The target was an Rrf2 family transcriptional regulator from a Planctomycetota bacterium, or possibly one domain of that protein.

Target sequence: MKIKQATAYALHATMYMVRHMTQLPATVKTIARAESIPSKYLAKIFRQLAGAGLIRAASPRGKGYIFARDPEDISILEIFEAIEGGPLFDDCFMRHCQCGGTPENCGIYSAWREAMSKVTDHLAATNLVTAAWDHLPHRFDELPSNA

Starting sequence of the 79-residue minibinder: PTRAERQLAHYREELRWLERKRPEAQRKIARYKRLVRELAASGDPDIADELEDLRSDLANMQQNGRWTLRQVERLERLV

Computed backbone of the complex, before any changes:
Amino acid sequence: MKIKQATAYALHATMYMVRHMTQLPATVKTIARAESIPSKYLAKIFRQLAGAGLIRAASPRGKGYIFARDPEDISILEIFEAIEGGPLFDDCFMRHCQCGGTPENCGIYSAWREAMSKVTDHLAATNLVTAAWDHLPHRFDELPSNA
Amino acid sequence: PTRAERQLAHYREELRWLERKRPEAQRKIARYKRLVRELAASGDPDIADELEDLRSDLANMQQNGRWTLRQVERLERLV
């Protein structure tokens, strides 16, 4: 199972946006500096998130990004799938068999799918607001404030 | 302090910052509205574009403020 580093960066950046809602729109440069993410890499990630309808540019003249939907209604699963390019964990890792990977044909596949659906159900049940505060550092005074 | 208490303190500070910034945004909009009116015969598109951006910025500020207030109200019921 391989989750892209870009997915971790996307989660960090969007959780930063949740913690700093009153300071949005925020530029890629501002967020990249705050979260120690390479700026060009974050720009690509934000284009993917915008393409998925999760964020949007606040103005065509480059004023930064805001959420396109209420972050209480954005699941972390949606962030994962926007960056990973589709549904997570939807294939069978036992690819040497000709069984077709169905519950009727394979108990291992059935156990795998059941376990993975629990993972995706938990990701879908966690919104960005909950995630932003559960992932926070121990010290809130480390959160930047723009003057 | 509990997690909820830290969140509440954080979002209260965010609202105080917003209340300091909103009048500045409103004054800037009023100034640009006057400029658009006074320069209407010149047709300067940069002034009109900037006014539209300032209105969008204020709208975003107000929307984000309402969202933040909802978080404060929710958290106040938990603490």

The site spanned target residues 18 to 25, the stretch from Ala58 to Glu72, and a helical patch around Trp133. Two binder helices lay against it. All structures and outcomes here were computed, with no affinity measurements behind them. Each mutant was made from, and compared with, the best design so far, termed the baseline.

## Glu14 to Lys

Against the baseline, the Glu14 to Lys mutant lost heavily on predicted affinity. On the binder's first helix, Glu14 had hydrogen-bonded to the target's Thr22, including its backbone, and Gln23. Lysine donates hydrogen bonds where glutamate accepts them, which probably explained why no reliable complex emerged.

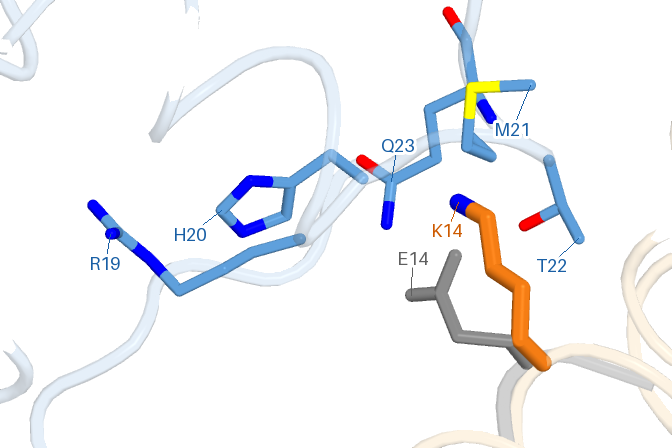
Glu14 to Lys overlaid on the baseline pose, with the old side chain gray, the new one orange and target residues 19 to 23 blue. Only one of the repeated predictions is pictured each time, with dashes for its possible hydrogen bonds; the discussion ignores those that don't recur across predictions.

## Glu14 to Ala and Glu50 to Tyr

The mutant combining Glu14 to Ala with Glu50 to Tyr was expected to lose much affinity. It removed both the Glu14 carboxylate and a second-helix salt bridge to the target's Arg61. Its placement was uncertain, and the two effects could not be separated.

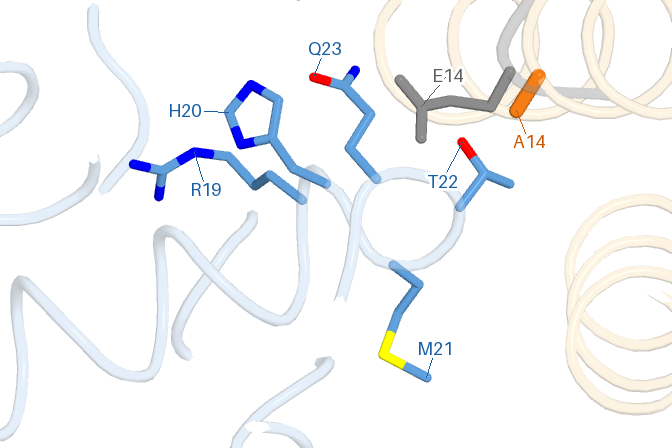
Glu14 to Ala overlaid on the baseline pose, beside target residues 19 to 23.

## Trp67 to Gly

With Trp67 to Gly, modelled binding weakened sharply. This second-helix tryptophan had rested against the target's Met21, Pro71 and Val129 and hydrogen-bonded to Asp70. Glycine offers no side chain to cover that nonpolar patch and tends to loosen helices; either could explain the lack of a dependable pose.

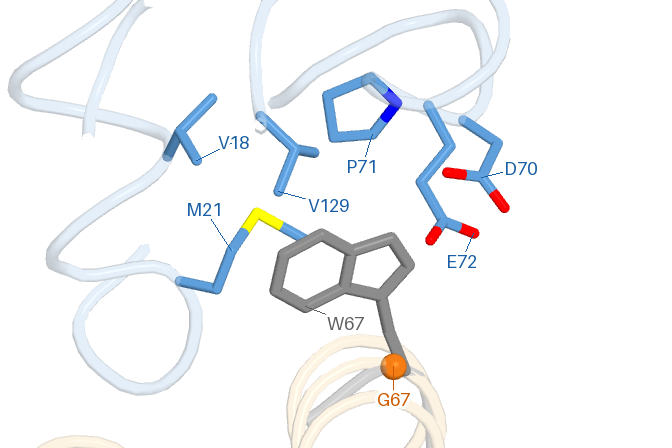
Trp67 to Gly overlaid on the baseline pose, near the target's Met21, Asp70, Pro71 and Val129.

## His10 to Asp

The His10 to Asp mutant was predicted to bind far more weakly than the baseline. On the first helix, His10 had hydrogen-bonded to the backbone of the target's Arg19 and leaned against Trp133. A short, charged aspartate was presumably a poor replacement for that ring, and the docking became uncertain.

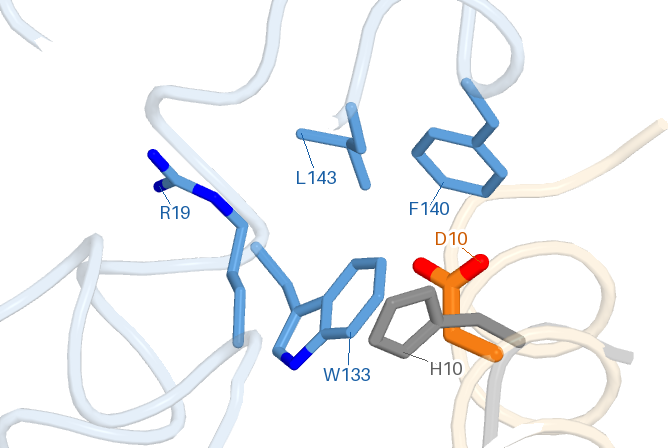
His10 to Asp overlaid on the baseline pose, near the target's Arg19 and Trp133.

## Glu14 to Leu and Asn64 to Met

The mutant carrying Glu14 to Leu and Asn64 to Met looked like a much worse binder in the model. Asn64, on the second helix, had hydrogen-bonded to the target's backbone at Met21 and Leu24. Both substitutions replaced polar groups with nonpolar ones, but without a trustworthy pose neither could be singled out.

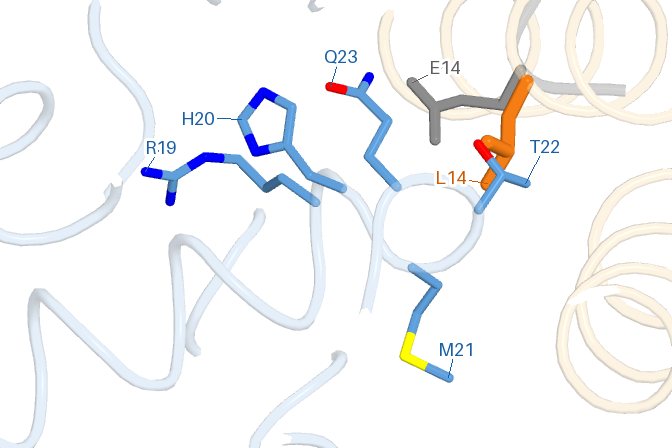
Glu14 to Leu overlaid on the baseline pose, beside target residues 19 to 23.

## Glu14 to Met

Against the baseline, Glu14 to Met lost on computed affinity, though less severely than the earlier mutants. Methionine roughly matches glutamate's reach, yet gave no settled pose. Length alone apparently could not replace the hydrogen bonds to the target's Thr22 and Gln23.

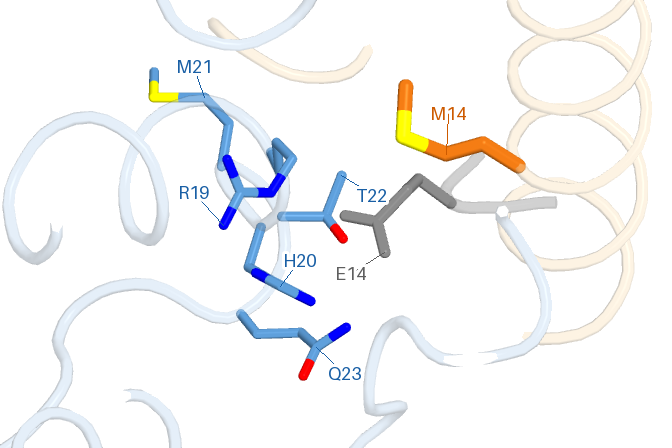
Glu14 to Met overlaid on the baseline pose, beside target residues 19 to 23.

## Arg70 to Glu

The Arg70 to Glu mutant was expected to lose affinity. Late in the binder's second helix, Arg70 had formed a salt bridge with the target's Asp70. Reversing its charge near Asp70 and Glu72 probably introduced repulsion, although the mutant could not be placed reliably.

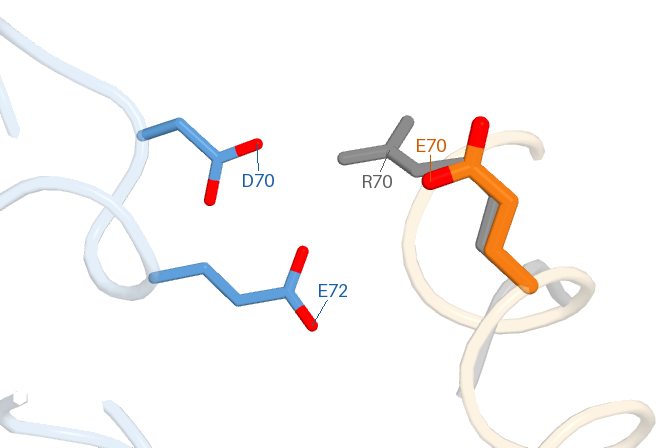
Arg70 to Glu overlaid on the baseline pose, near the target's Asp70 and Glu72.

## Leu58 to Tyr

With Leu58 to Tyr, predicted binding improved, and this mutant became the baseline. Neither side chain at this second-helix position touched the target consistently. The contacts therefore left the gain unexplained, though an effect on the binder's own fold was possible.

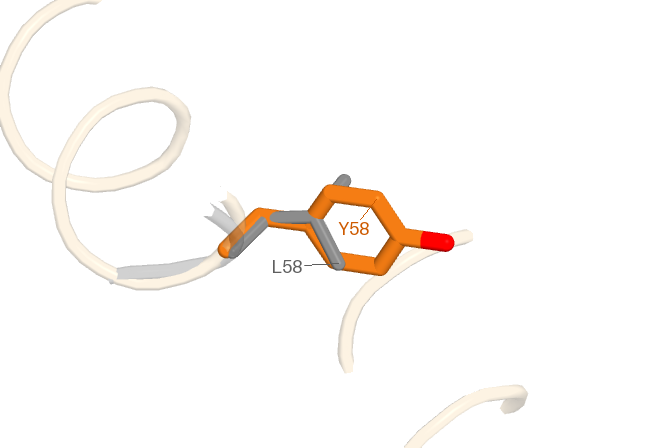
Leu58 to Tyr, with no target residue close enough to draw.

## Trp17 to Tyr and Asp49 to Asn

The mutant pairing Trp17 to Tyr with Asp49 to Asn was computed to bind more strongly, and both substitutions were carried forward. On the first helix, tyrosine preserved tryptophan's packing against the target's Thr22 and Gln23. On the second, Asp49 had bonded to the target's Arg61 through its own backbone, whereas Asn49 both hydrogen-bonded to it and packed against it. That closer fit may have helped, but neither substitution was tested alone.

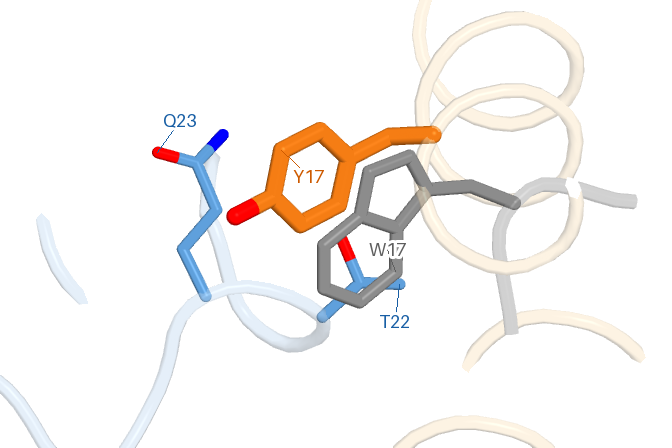
Trp17 to Tyr beside the target's Thr22 and Gln23.

## Ser56 to Ala

In the model, Ser56 to Ala looked like neither a better nor a worse binder, and was not retained. The second helix lost a hydrogen bond to the backbone of the target's Ala58, and elsewhere the binder's Arg74 lost its salt bridge with Glu72. Both seemed dispensable.

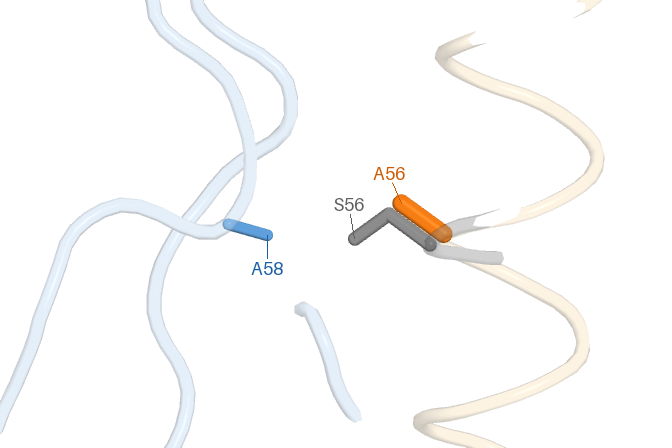
Ser56 to Ala beside the target's Ala58.

## Arg16 to Gln

Arg16 to Gln roughly tied the baseline on predicted affinity and was set aside. Neither residue at this first-helix position made lasting contact with the target, consistent with its charge mattering little.

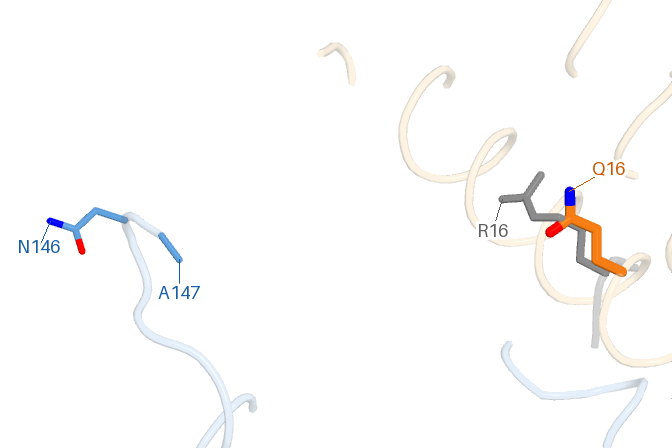
Arg16 to Gln near the target's Asn146 and Ala147.

## Glu14 to Thr

The Glu14 to Thr mutant was expected to lose a great deal of affinity. In the baseline, Glu14 hydrogen-bonded to the target's Met21 backbone, Thr22 and Gln23, and also lay against His20. Threonine is polar but was probably too short to reproduce this network, and no credible pose resulted.

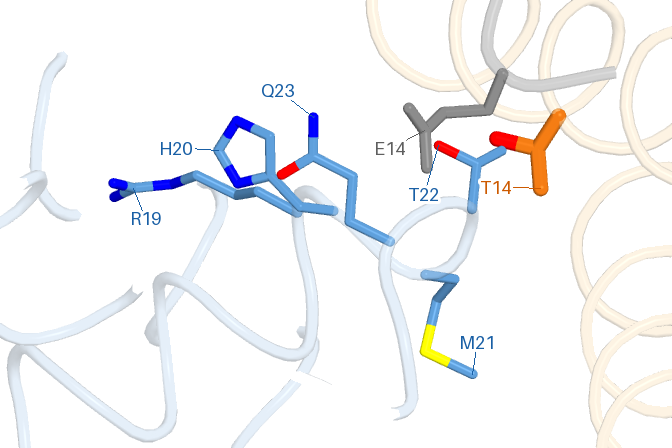
Glu14 to Thr beside target residues 19 to 23.

## Ala9 to Ile and Arg70 to Tyr

With Ala9 to Ile and Arg70 to Tyr, computed binding weakened greatly and the pose became uncertain. Ala9, on the first helix, had no stable target contact, while Arg70 formed salt bridges with the target's Asp70 and Glu72. Losing that positive charge was a plausible cause, but the isoleucine may also have contributed.

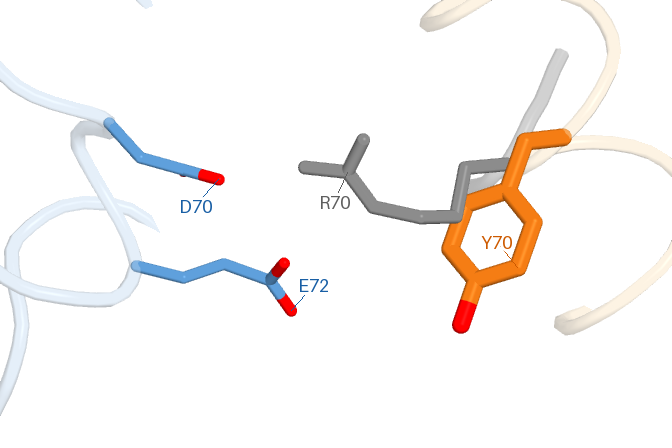
Arg70 to Tyr overlaid on the baseline pose, near the target's Asp70 and Glu72.

## Asn60 to Ala

The Asn60 to Ala mutant was predicted to bind more strongly and became the baseline. On the second helix, asparagine had only grazed the target's Pro25, Arg56, Ala58 and Ile66; alanine nestled against Pro25 and Ile66. The binder's Asp53 and Ser56 now packed against Ser59, and Asp53 exchanged its Ser59 hydrogen bond for one to the Arg61 backbone, while Asn64 lost its bond to Met21. A small nonpolar side chain probably let the helix sit more snugly.

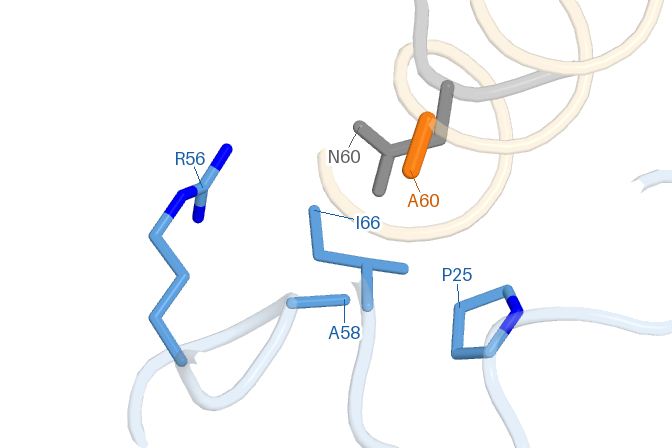
Asn60 to Ala among the target's Pro25, Arg56, Ala58 and Ile66.

## Asn49 to Gln

The Asn49 to Gln mutant looked like a far worse binder in the model and had no dependable pose. Asn49 had packed against the target's Arg61 and bonded to it through the binder's backbone. Since aspartate had also been accommodated here, glutamine's extra methylene may have spoiled the fit.

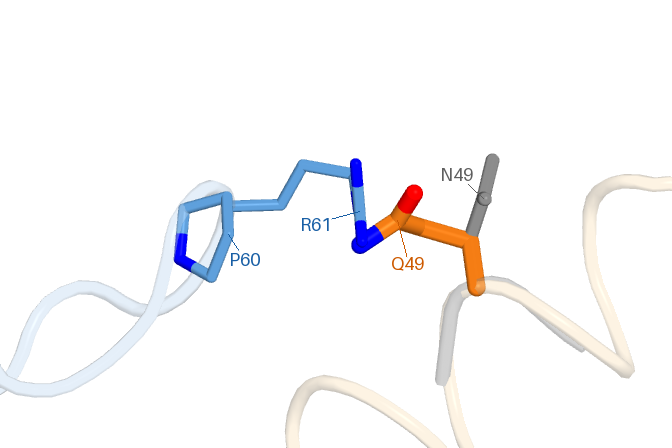
Asn49 to Gln overlaid on the baseline pose, beside the target's Pro60 and Arg61.

## Pro45 to Glu and Gly65 to Ala

Together, Pro45 to Glu and Gly65 to Ala lost heavily on predicted affinity. Neither second-helix position steadily touched the target, before or after. However, the binder's Glu52 lost its salt bridge with Arg61, and Asp57 its contacts with Pro25 and Ser59. This suggested a shifted helix, though neither substitution could be blamed individually.

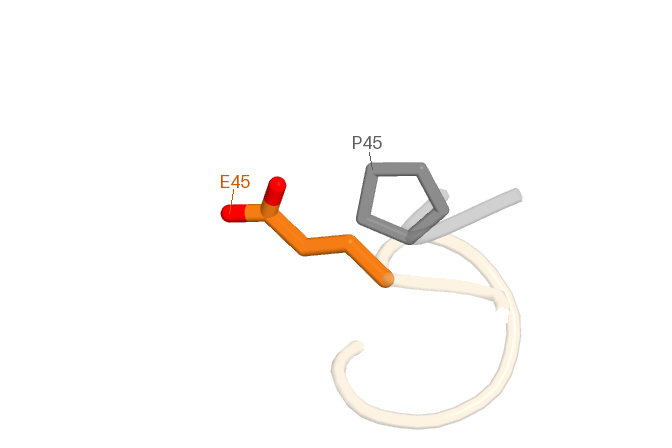
Pro45 to Glu, with no target residue close enough to draw.

## What the predictions favored

The best design combined Trp17 to Tyr, Asp49 to Asn, Leu58 to Tyr and Asn60 to Ala. Its interface was confidently modelled, and its predicted binding far exceeded that of the start.

Final sequence: PTRAERQLAHYREELRYLERKRPEAQRKIARYKRLVRELAASGDPDIANELEDLRSDYAAMQQNGRWTLRQVERLERLV

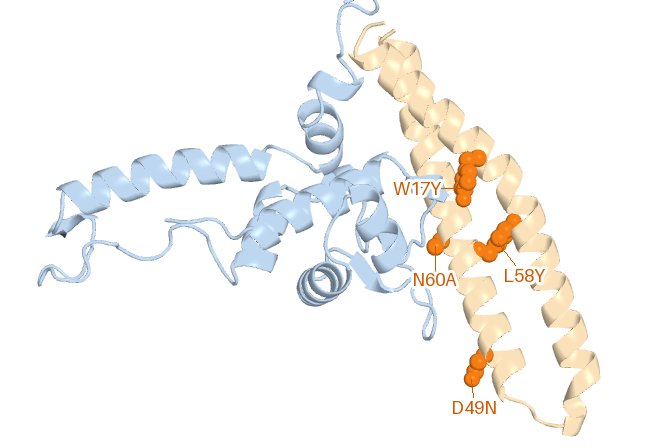
The final complex, with the target pale blue, the binder pale orange and the substituted side chains as orange spheres.

On the binder's first helix, the predictions favored glutamate at 14 to hydrogen-bond with the target's Thr22 and Gln23, an aromatic ring at 17 beside it, and histidine at 10 against Arg19 and Trp133. On the second, they favored tryptophan at 67 over the target's Met21, Pro71 and Val129, alanine at 60 against Pro25 and Ile66, and a short polar residue at 49 beside Arg61, which also paired with the binder's Glu52 and Asp53. Tyrosine at 58 helped without steady contact, and arginine at 70 seemed worth keeping, although its salt bridges were absent from the final model.

The predictions argued against replacing Glu14, removing the rings at 10 or 67, lengthening residue 49, placing an acid at 70, or changing Pro45 and Gly65 together.